Nanobody variants against a Vibrio EAL domain-containing protein

The target is an EAL domain-containing protein from Vibrio, possibly a single domain of it.

Target sequence: MLETIEVNLTSEEISDHAKFFLQPIINPHTMKTVAFEFLTRFDYKNVNIEDFFSVVSDDVAKRLLRRQVDEINRVSCMNSYIFSLNVNARILADGPFINELVGSLNTRVAFELTTEPASDSEKKRVLKSIKLLKELGHYIWLDDYLSESITDALLNLVNWDLVKIDKSVLYQHLEQPDEMFDVVCNASDFGRRYVIIEGVETGYQHDKLTGYKCLHQGFYYGGLINCATLISLGRNI

Starting nanobody, numbered sequentially: QVQLVESGGGLVQAGGSLRLSCAASGSIFSINTVGWYRQAPGKQRELVAAILPLGITGYADSVKGRFTLSRDNAKNTVYLQMNSLKPEDTAVYYCNVEGVTDYWGQGTQVTVSS

Computed backbone of the complex, before any changes:
Amino acid sequence: MLETIEVNLTSEEISDHAKFFLQPIINPHTMKTVAFEFLTRFDYKNVNIEDFFSVVSDDVAKRLLRRQVDEINRVSCMNSYIFSLNVNARILADGPFINELVGSLNTRVAFELTTEPASDSEKKRVLKSIKLLKELGHYIWLDDYLSESITDALLNLVNWDLVKIDKSVLYQHLEQPDEMFDVVCNASDFGRRYVIIEGVETGYQHDKLTGYKCLHQGFYYGGLINCATLISLGRNI
Amino acid sequence: QVQLVESGGGLVQAGGSLRLSCAASGSIFSINTVGWYRQAPGKQRELVAAILPLGITGYADSVKGRFTLSRDNAKNTVYLQMNSLKPEDTAVYYCNVEGVTDYWGQGTQVTVSS
């Protein structure tokens, strides 16, 4: 059923159904929004986001990124928040494209790196792009810390500006304060003391996690904000 | 499956008030953007007002200052208070809950007579 649908559709057809959303990143002590994660979703049932981006061609991924930057530019004209944007290592390694992309940005962005470079050659190009991003005032964030997909090579790739702890860590250690403290401390060493815990969905989780020095993200703090609606109403967030 | 039910429409004289309600099956209003749209005969559907996550509200210029959104999470209901109504506010009003796939109500008629 799901497999049959995916076989019959191209990544270009799926990308035509893209919608753009913001998810707030919260300081749990003040309950104020500090940043937003920029998210792409497809108004097409049964599309797994991770599977889509794992098989999408470079051409489609680059067209989506240009659209994402265009949307960020529209939202950022009315707002002063930091917006994060997901990017894989293969695209980040395309220096000419990254130079074009960041040249079109009208605001600072946090680039969330989702994949490890596949080769030493790709790694060198990724590091060169990251240097350019930082020189222009952008940030680089590590995604999925302590997920099953994280590797020591990715952890030590760069000096990260922020580390996002995978939601599975919350599920495993919410009731284990010593382990959670160690995880947050270790993450902060990689992220210049800036850490996000993902997956906060309940007030109980919020209360238990507020004792750690980290930012929070999850549906407890509100659902996704549709960028098209925000732009249509001319609203600050 | 989410169902949205609008109510509170009707006939009212210019300058009058109406309060529209949108009730949902389930707890989707506390975490989603809820919008009110309207469609007059022969015109395209237009966004009138929305309440976004974190209580952020927005209004179309044509209704700003006259319409007010509110939310009652206990009743899983969003309200549109419409004051100082004008004949040009005459339309079918639709409730919308935004997601990756949008949910729409059936609509409620508002008619403002001179």
């Amino acid at each position: 059923m799901l497999e049959t649908i995916e076989v019959n559709l191209t990544s270009e057809e799926i990308s035509d159904h893209a919608k753009f959303f913001l998810q707030p990143i919260i300081n749990p002590h003040t309950m104020k929004t500090v940043a937003f994660e920029f998210l792409t979703r497809f108004d097409y049932k049964n599309v797994n986001i991770e599977d889509f981006f794992s098989v999408v061609s470079d051409d489609v991924a680059k067209r989506l990124l240009r659209r994402q930057v265009d949307e960020i530019n529209r939202v950022s004209c009315m707002n002063s928040y930091i917006f994060s944007l997901n990017v894989n290592a293969r695209i980040l390694a395309d220096g000419p494209f990254i130079n074009e992309l960041v040249g079109s940005l009208n605001t600072r962005v946090a680039f969330e790196l989702t994949t490890e470079p596949a080769s030493d050659s790709e790694k060198k190009r990724v590091l060169k792009s990251i240097k350019l991003l930082k020189e222009l005032g952008h940030y680089i964030w590590l995604d999925d810390y302590l997920s099953e997909s994280i590797t020591d090579a990715l952890l030590n790739l760069v000096n990260w500006d922020l580390v996002k702890i995978d939601k599975s860590v919350l599920y495993q250690h919410l009731e284990q304060p010593d382990e959670m403290f160690d995880v947050v401390c270790n993450a902060s060493d990689f992220g210049r003391r800036y850490v996000i815990i993902e997956g906060v969905e309940t007030g109980y989780q919020h209360d238990k996690l507020t004792g750690y020095k980290c930012l929070h993200q999850g549906f407890y703090y509100g659902g996704l904000i549709n960028c098209a609606t925000l732009i249509s109403l001319g609203r600050n967030i | 499956q989410v169902q949205l039910v609008e109510s509170g429409g009707g006939l009212v004289q210019a300058g009058g008030s109406l309060r529209l309600s949108c009730a949902a099956s389930g707890s989707i209003f506390s975490i989603n953007t809820v919008g009110w749209y309207r469609q007059a005969p022969g015109k395209q559907r237009e966004l009138v007002a929305a309440i976004l996550p974190l209580g952020i509200t927005g209004y179309a210029d044509s209704v700003k200052g006259r319409f007010t959104l509110s939310r009652d999470n206990a009743k899983n209901t969003v309200y549109l208070q419409m004051n100082s109504l004008k004949p040009e506010d005459t339309a079918v009003y639709y409730c919308n809950v935004e997601g990756v796939t949008d949910y729409w109500g059936q609509g409620t008629q508002v008619t403002v007579s001179s």

All structures and binding effects here are computed, and would need experiments to confirm them.

Variant 1. With T101D in CDR3, predicted affinity falls relative to the starting design, which is the first baseline. The binder's Thr101 only grazes target Asp43, and Asp101 makes a similarly faint contact with target Lys45 instead. Binder Ile31 also gains packing against target Gly222. A plausible reason for the decline is that the mutation brings a negative charge close to the carboxylate of Asp43, with too little help from the lysine to offset it. Thr101 stays.

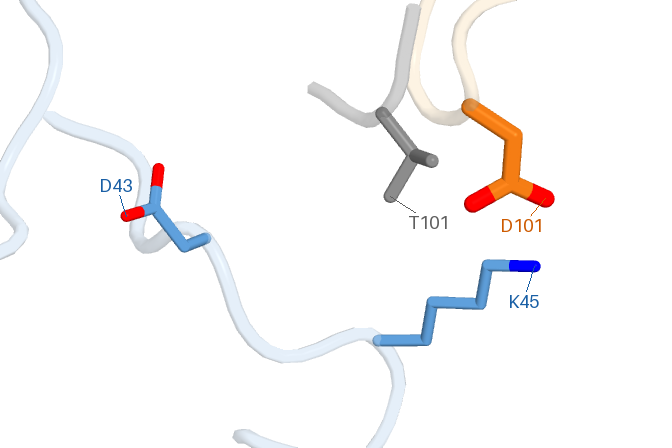
T101D beside target Asp43 and Lys45, with the old side chain in gray, the new one in orange and target residues in blue. Only one of the repeated predictions is pictured each time, with dashes for its possible hydrogen bonds; only those that persist from model to model count as bonds in the text.

Variant 2. N32S in CDR1 and L54R in CDR2 are together expected to enhance affinity. Binder position 32 has no lasting contact as either Asn or Ser. Leu54 rests against target Pro24, while Arg54 keeps that contact, adds packing with target Tyr221, and hydrogen bonds to the target's Thr33 and Met31 backbone. Arginine can pack with its long stem and donate hydrogen bonds from its tip, which makes it the likelier source of the gain, although the mutations are not tested separately. Both enter the baseline.

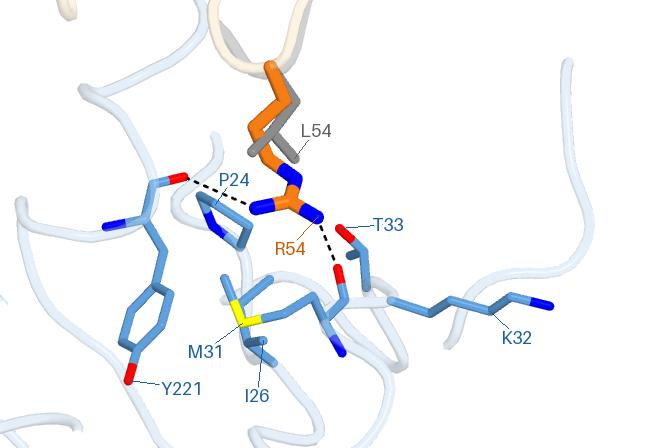
L54R among target Pro24, Ile26, Met31, Lys32, Thr33 and Tyr221.

Variant 3. The pair I56L in CDR2 and V100D in CDR3 is inferior by the score. Binder Ile56 brushes target Ile237, whereas Leu56 lies against target Arg235. Binder Val100 has a backbone hydrogen bond to target Lys19 and nestles against target Phe21, Arg41 and Asp43. Asp100 retains only a light touch on Asp43, and the hydrogen bond that binder Thr101 makes to that residue in the baseline disappears too. A carboxylate is probably a poor substitute for a nonpolar group between an aromatic ring and another acid. Neither mutation is kept.

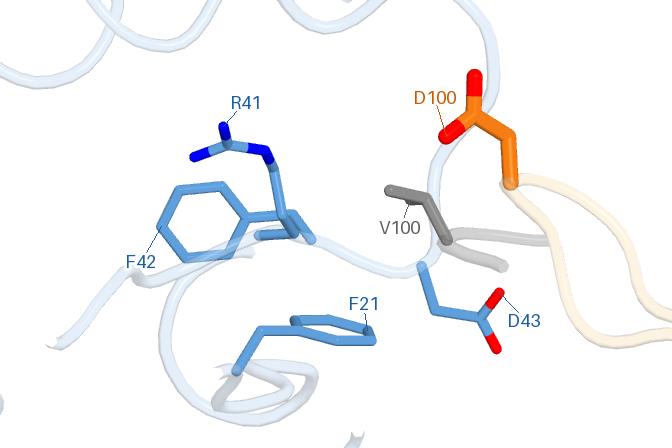
V100D with target Phe21, Arg41, Phe42 and Asp43.

Variant 4. When V100A and T101E are combined in CDR3, predicted affinity decreases sharply. The variant cannot be placed reliably on the target, so its contacts are unknown. In the baseline, Val100 lies against target Phe21, Arg41 and Asp43, and Thr101 hydrogen bonds to Asp43. Alanine would offer less packing surface, and glutamate would replace a hydroxyl donor with a charge that Asp43 repels. The latter agrees with variant 1, but either mutation could contribute. The baseline is unchanged.

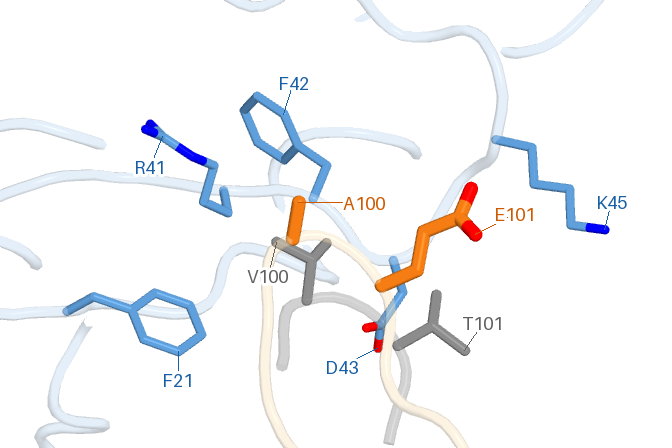
V100A and T101E with target Phe21, Arg41, Phe42, Asp43 and Lys45.

Variant 5. R54W in CDR2 with E98K in CDR3 is expected to hurt greatly. No dependable binding arrangement emerges, leaving only the baseline contacts to reason from. Tryptophan is bulky and rigid, and is unlikely to reproduce the hydrogen bonds from binder Arg54 to target Met31 and Thr33. Binder Glu98 leans on target Thr229 and hydrogen bonds to it, and lysine would turn this acceptor into a positively charged donor. Both mutations are dropped.

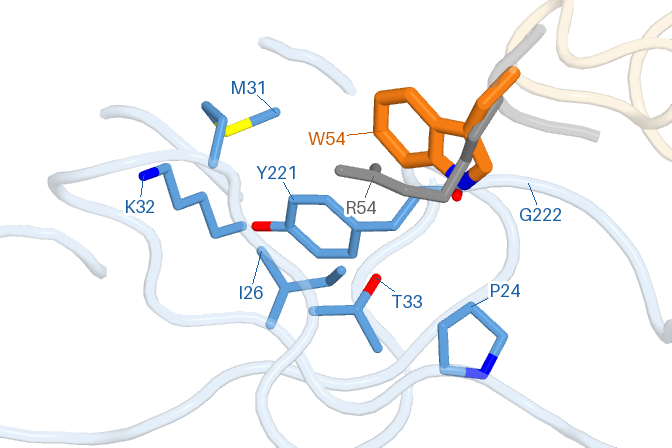
R54W laid onto the baseline pose, near target Pro24, Ile26, Met31, Thr33 and Tyr221.

Variant 6. Predicted affinity rises with the single CDR2 mutation I56E. Where binder Ile56 only skims target Ile237, Glu56 packs against it. No new hydrogen bond or salt bridge appears, so the contacts explain the gain only in part. The longer side chain may simply reach the target better while its charged end remains in water. Glu56 joins the baseline.

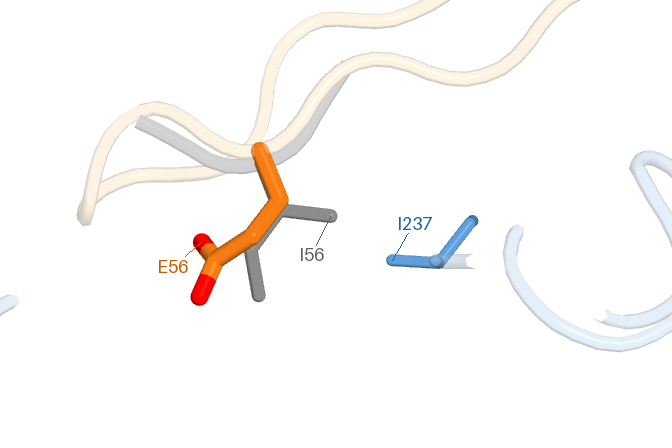
I56E next to target Ile237.

Variant 7. With R54L and E56G, both in CDR2, predicted affinity falls steeply. In the baseline, binder Arg54 hydrogen bonds to the backbones of target Met31 and Tyr221. Leu54 still rests on Tyr221, but its side chain cannot make either bond. Gly56 gives up the packing with target Ile237. In CDR3, binder Val100 and Thr101 also lose their contacts with target Asp43, which suggests that a looser hold by one loop can unsettle another. The baseline keeps Arg54 and Glu56.

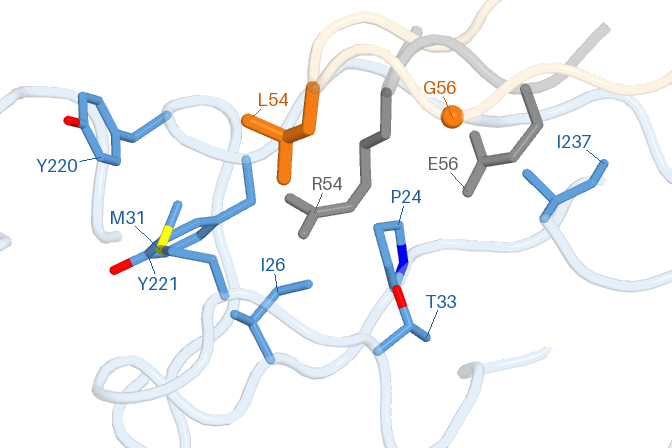
R54L and E56G with target residues including Pro24, Met31, Thr33, Tyr221 and Ile237.

Variant 8. R54I in CDR2 plus G99N in CDR3 is far inferior by the score, and the model settles on no trustworthy complex. Isoleucine lacks the donors with which binder Arg54 reaches the target backbone. Binder Gly99 lightly touches target Lys19 and Phe21, so an asparagine might crowd them or alter a loop shape that depends on glycine. These effects cannot be separated here, and neither mutation is carried forward.

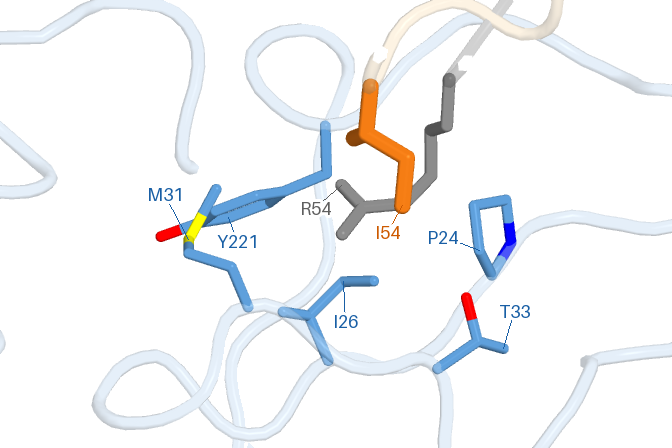
R54I with target Pro24, Ile26, Met31, Thr33 and Tyr221.

Variant 9. Y59M in CDR2 and E98K in CDR3 are expected to reduce affinity severely. How this variant would sit on the target is uncertain. Binder Tyr59 has only a marginal contact with target Leu233, whereas Glu98 hydrogen bonds to target Thr229. Losing that acceptor is the more obvious explanation and fits variant 5, though removing the tyrosine ring could also disturb the nanobody itself. The baseline stands.

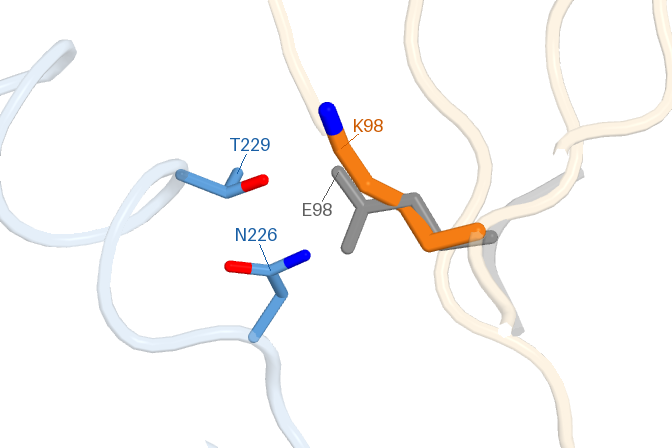
E98K superimposed on the baseline pose, beside target Asn226 and Thr229.

Variant 10. For A50G in CDR2 combined with E98L in CDR3, predicted affinity decreases by a wide margin. There is no reliable structure from which to read new contacts. Leucine is close in size to binder Glu98, but its side chain cannot hydrogen bond to target Thr229. Binder Ala50 just reaches target Thr229 and Leu233, and glycine would remove that methyl group and loosen the backbone. The result is consistent with a need for polarity at position 98, without isolating it. Both mutations are set aside.

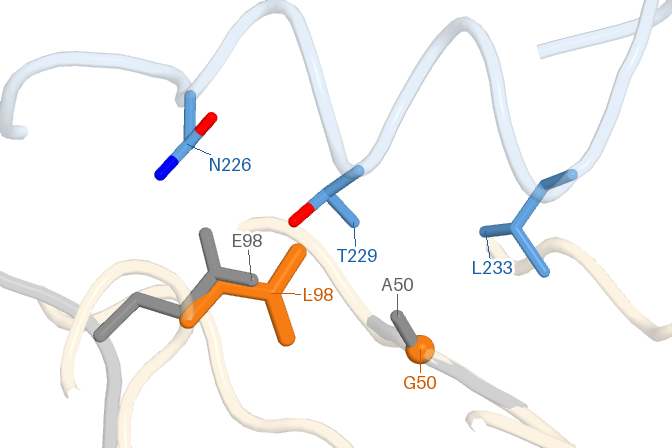
E98L and A50G laid onto the baseline pose, with target Asn226, Thr229 and Leu233.

Variant 11. Together, R54K in CDR2 and G99L in CDR3 are expected to hurt considerably, and the binding geometry is left unresolved. Lysine preserves the charge of binder Arg54, but its single amino group may not span the backbones of target Met31 and Tyr221 as a broad guanidinium can. Leucine adds bulk where binder Gly99 approaches target Lys19 and Phe21. Since that alone might account for the loss, lysine cannot be judged independently. The baseline remains as it is.

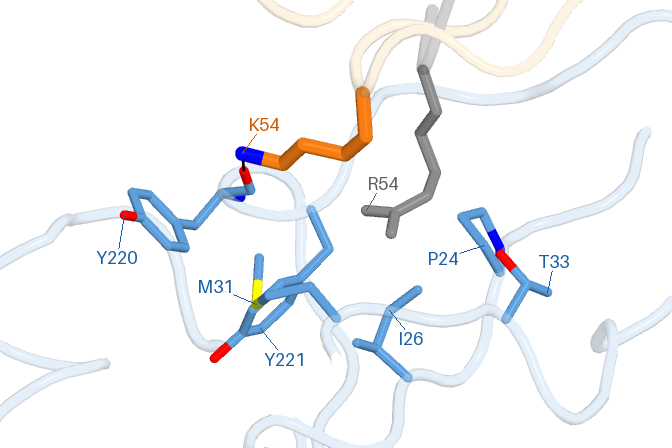
R54K among target Pro24, Ile26, Met31, Thr33, Tyr220 and Tyr221.

Variant 12. R54L in CDR2 paired with T101D in CDR3 makes predicted affinity fall a long way. No credible placement is found for the variant. Leucine would forfeit the hydrogen bonds from binder Arg54 to the target backbone, as in variant 7. Aspartate would exchange the bond between binder Thr101 and target Asp43 for two neighboring negative charges, and it is already unfavorable alone in variant 1. Both loops probably suffer, and neither mutation is retained.

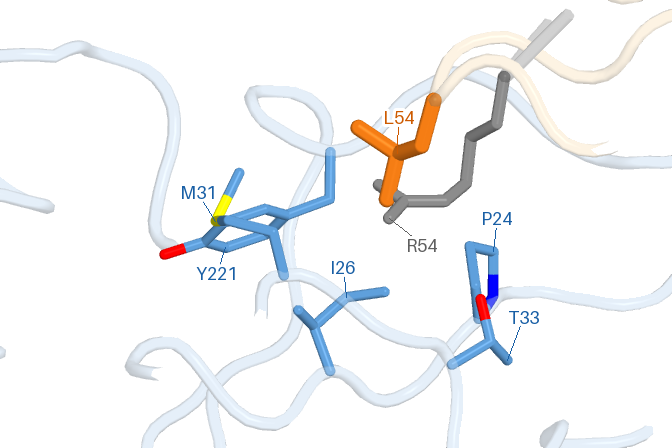
R54L with target Pro24, Ile26, Met31, Thr33 and Tyr221.

Variant 13. With L52F in CDR2 and E98D in CDR3, predicted affinity increases. Binder Leu52 contacts target Ile225, Leu230 and Ile237. Phe52 keeps the first two and trades Ile237 for Thr229 and Arg235, spreading its ring over a largely nonpolar patch. Asp98 preserves the hydrogen bond of Glu98 to target Thr229, adds one to target Asn226, and shifts its packing from Thr229 to Asn226. Binder Ile31 and Arg54 also pick up packing with target Gly222 and Pro24, respectively. Both the larger ring and the shorter acid plausibly fit better, but their shares are unknown. This variant becomes the baseline.

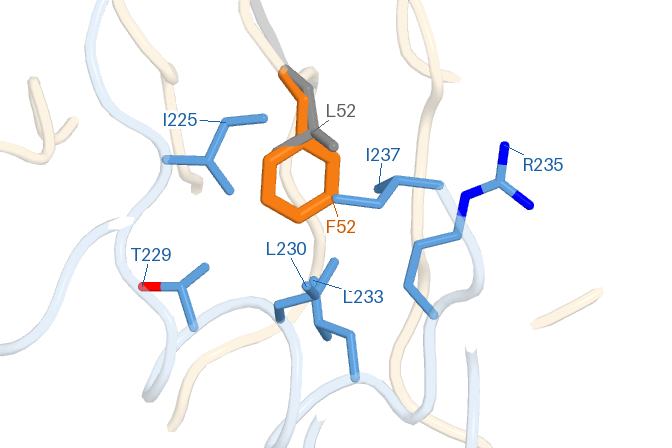
L52F with target Ile225, Thr229, Leu230, Leu233, Arg235 and Ile237.

Variant 14. G58I in CDR2 with D98G in CDR3 is markedly inferior by the score and yields no well-defined complex. Glycine removes the carboxylate through which binder Asp98 bonds to target Asn226 and Thr229. Binder Gly58 sits just within reach of target Leu233 and Arg235, where a branched isoleucine may not fit. Either could explain the large loss, and both are discarded.

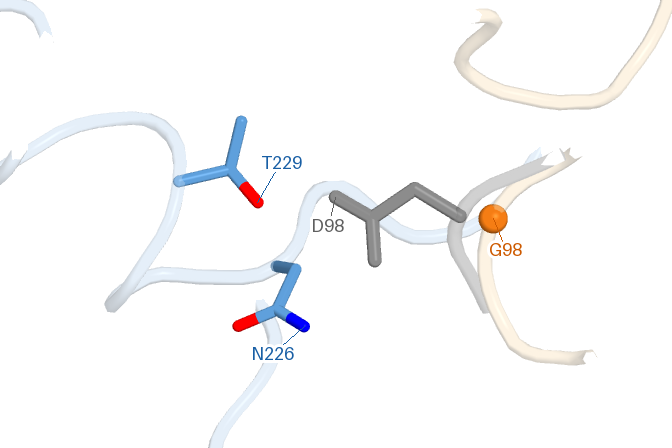
D98G superimposed on the baseline pose, beside target Asn226 and Thr229.

The best design overall is variant 13, which carries N32S, L52F, L54R, I56E and E98D. Its predicted affinity is far higher than that of the starting nanobody, and its interface is modelled with confidence.

Final sequence: QVQLVESGGGLVQAGGSLRLSCAASGSIFSISTVGWYRQAPGKQRELVAAIFPRGETGYADSVKGRFTLSRDNAKNTVYLQMNSLKPEDTAVYYCNVDGVTDYWGQGTQVTVSS

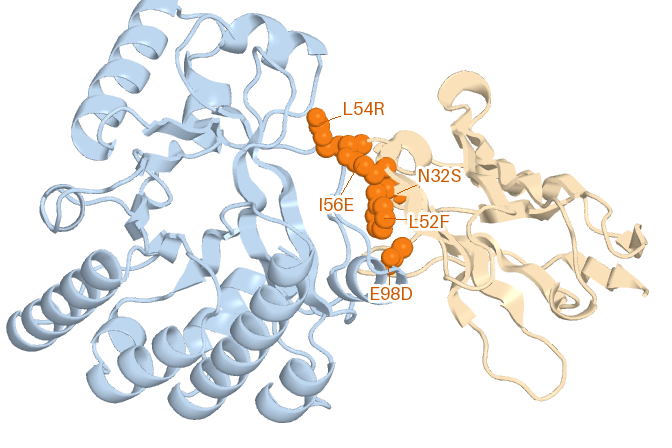
The whole final complex, with the target in pale blue, the binder in pale orange and the side chains that differ from the start as orange spheres.

The predictions favor a binder whose CDR2 combines packing with well-placed hydrogen bonds. A large nonpolar side chain such as Phe52 suits the target patch around Ile225 and Leu230, flanked by binder Pro53 on target Gly222, Gly223 and Ile225, and framework Leu47 on target Leu233. Position 54 favors arginine, which lies along target Pro24 and Ile26 while bonding to the Met31 and Tyr221 backbones. Glutamate is preferred to isoleucine at 56, and rests against target Arg235 in the final model. Backbone hydrogen bonds from binder Ile31 to target Gly223 and from binder Thr57 to target Arg235 appear in both the starting and final designs.

In CDR3, the predictions favor an acidic acceptor at 98, with aspartate reaching both target Asn226 and Thr229. They also favor nonpolar Val100 against target Phe21 and Arg41, and neutral, polar Thr101 beside target Asp43. Binder Asp102, never varied, forms a salt bridge with target Lys19. The changes to avoid appear to be acids at 100 or 101, loss of the arginine at 54 and loss of the acceptor at 98. Enlarging binder Gly58 or Gly99 also looks risky, though that evidence, like most here, comes from paired mutations.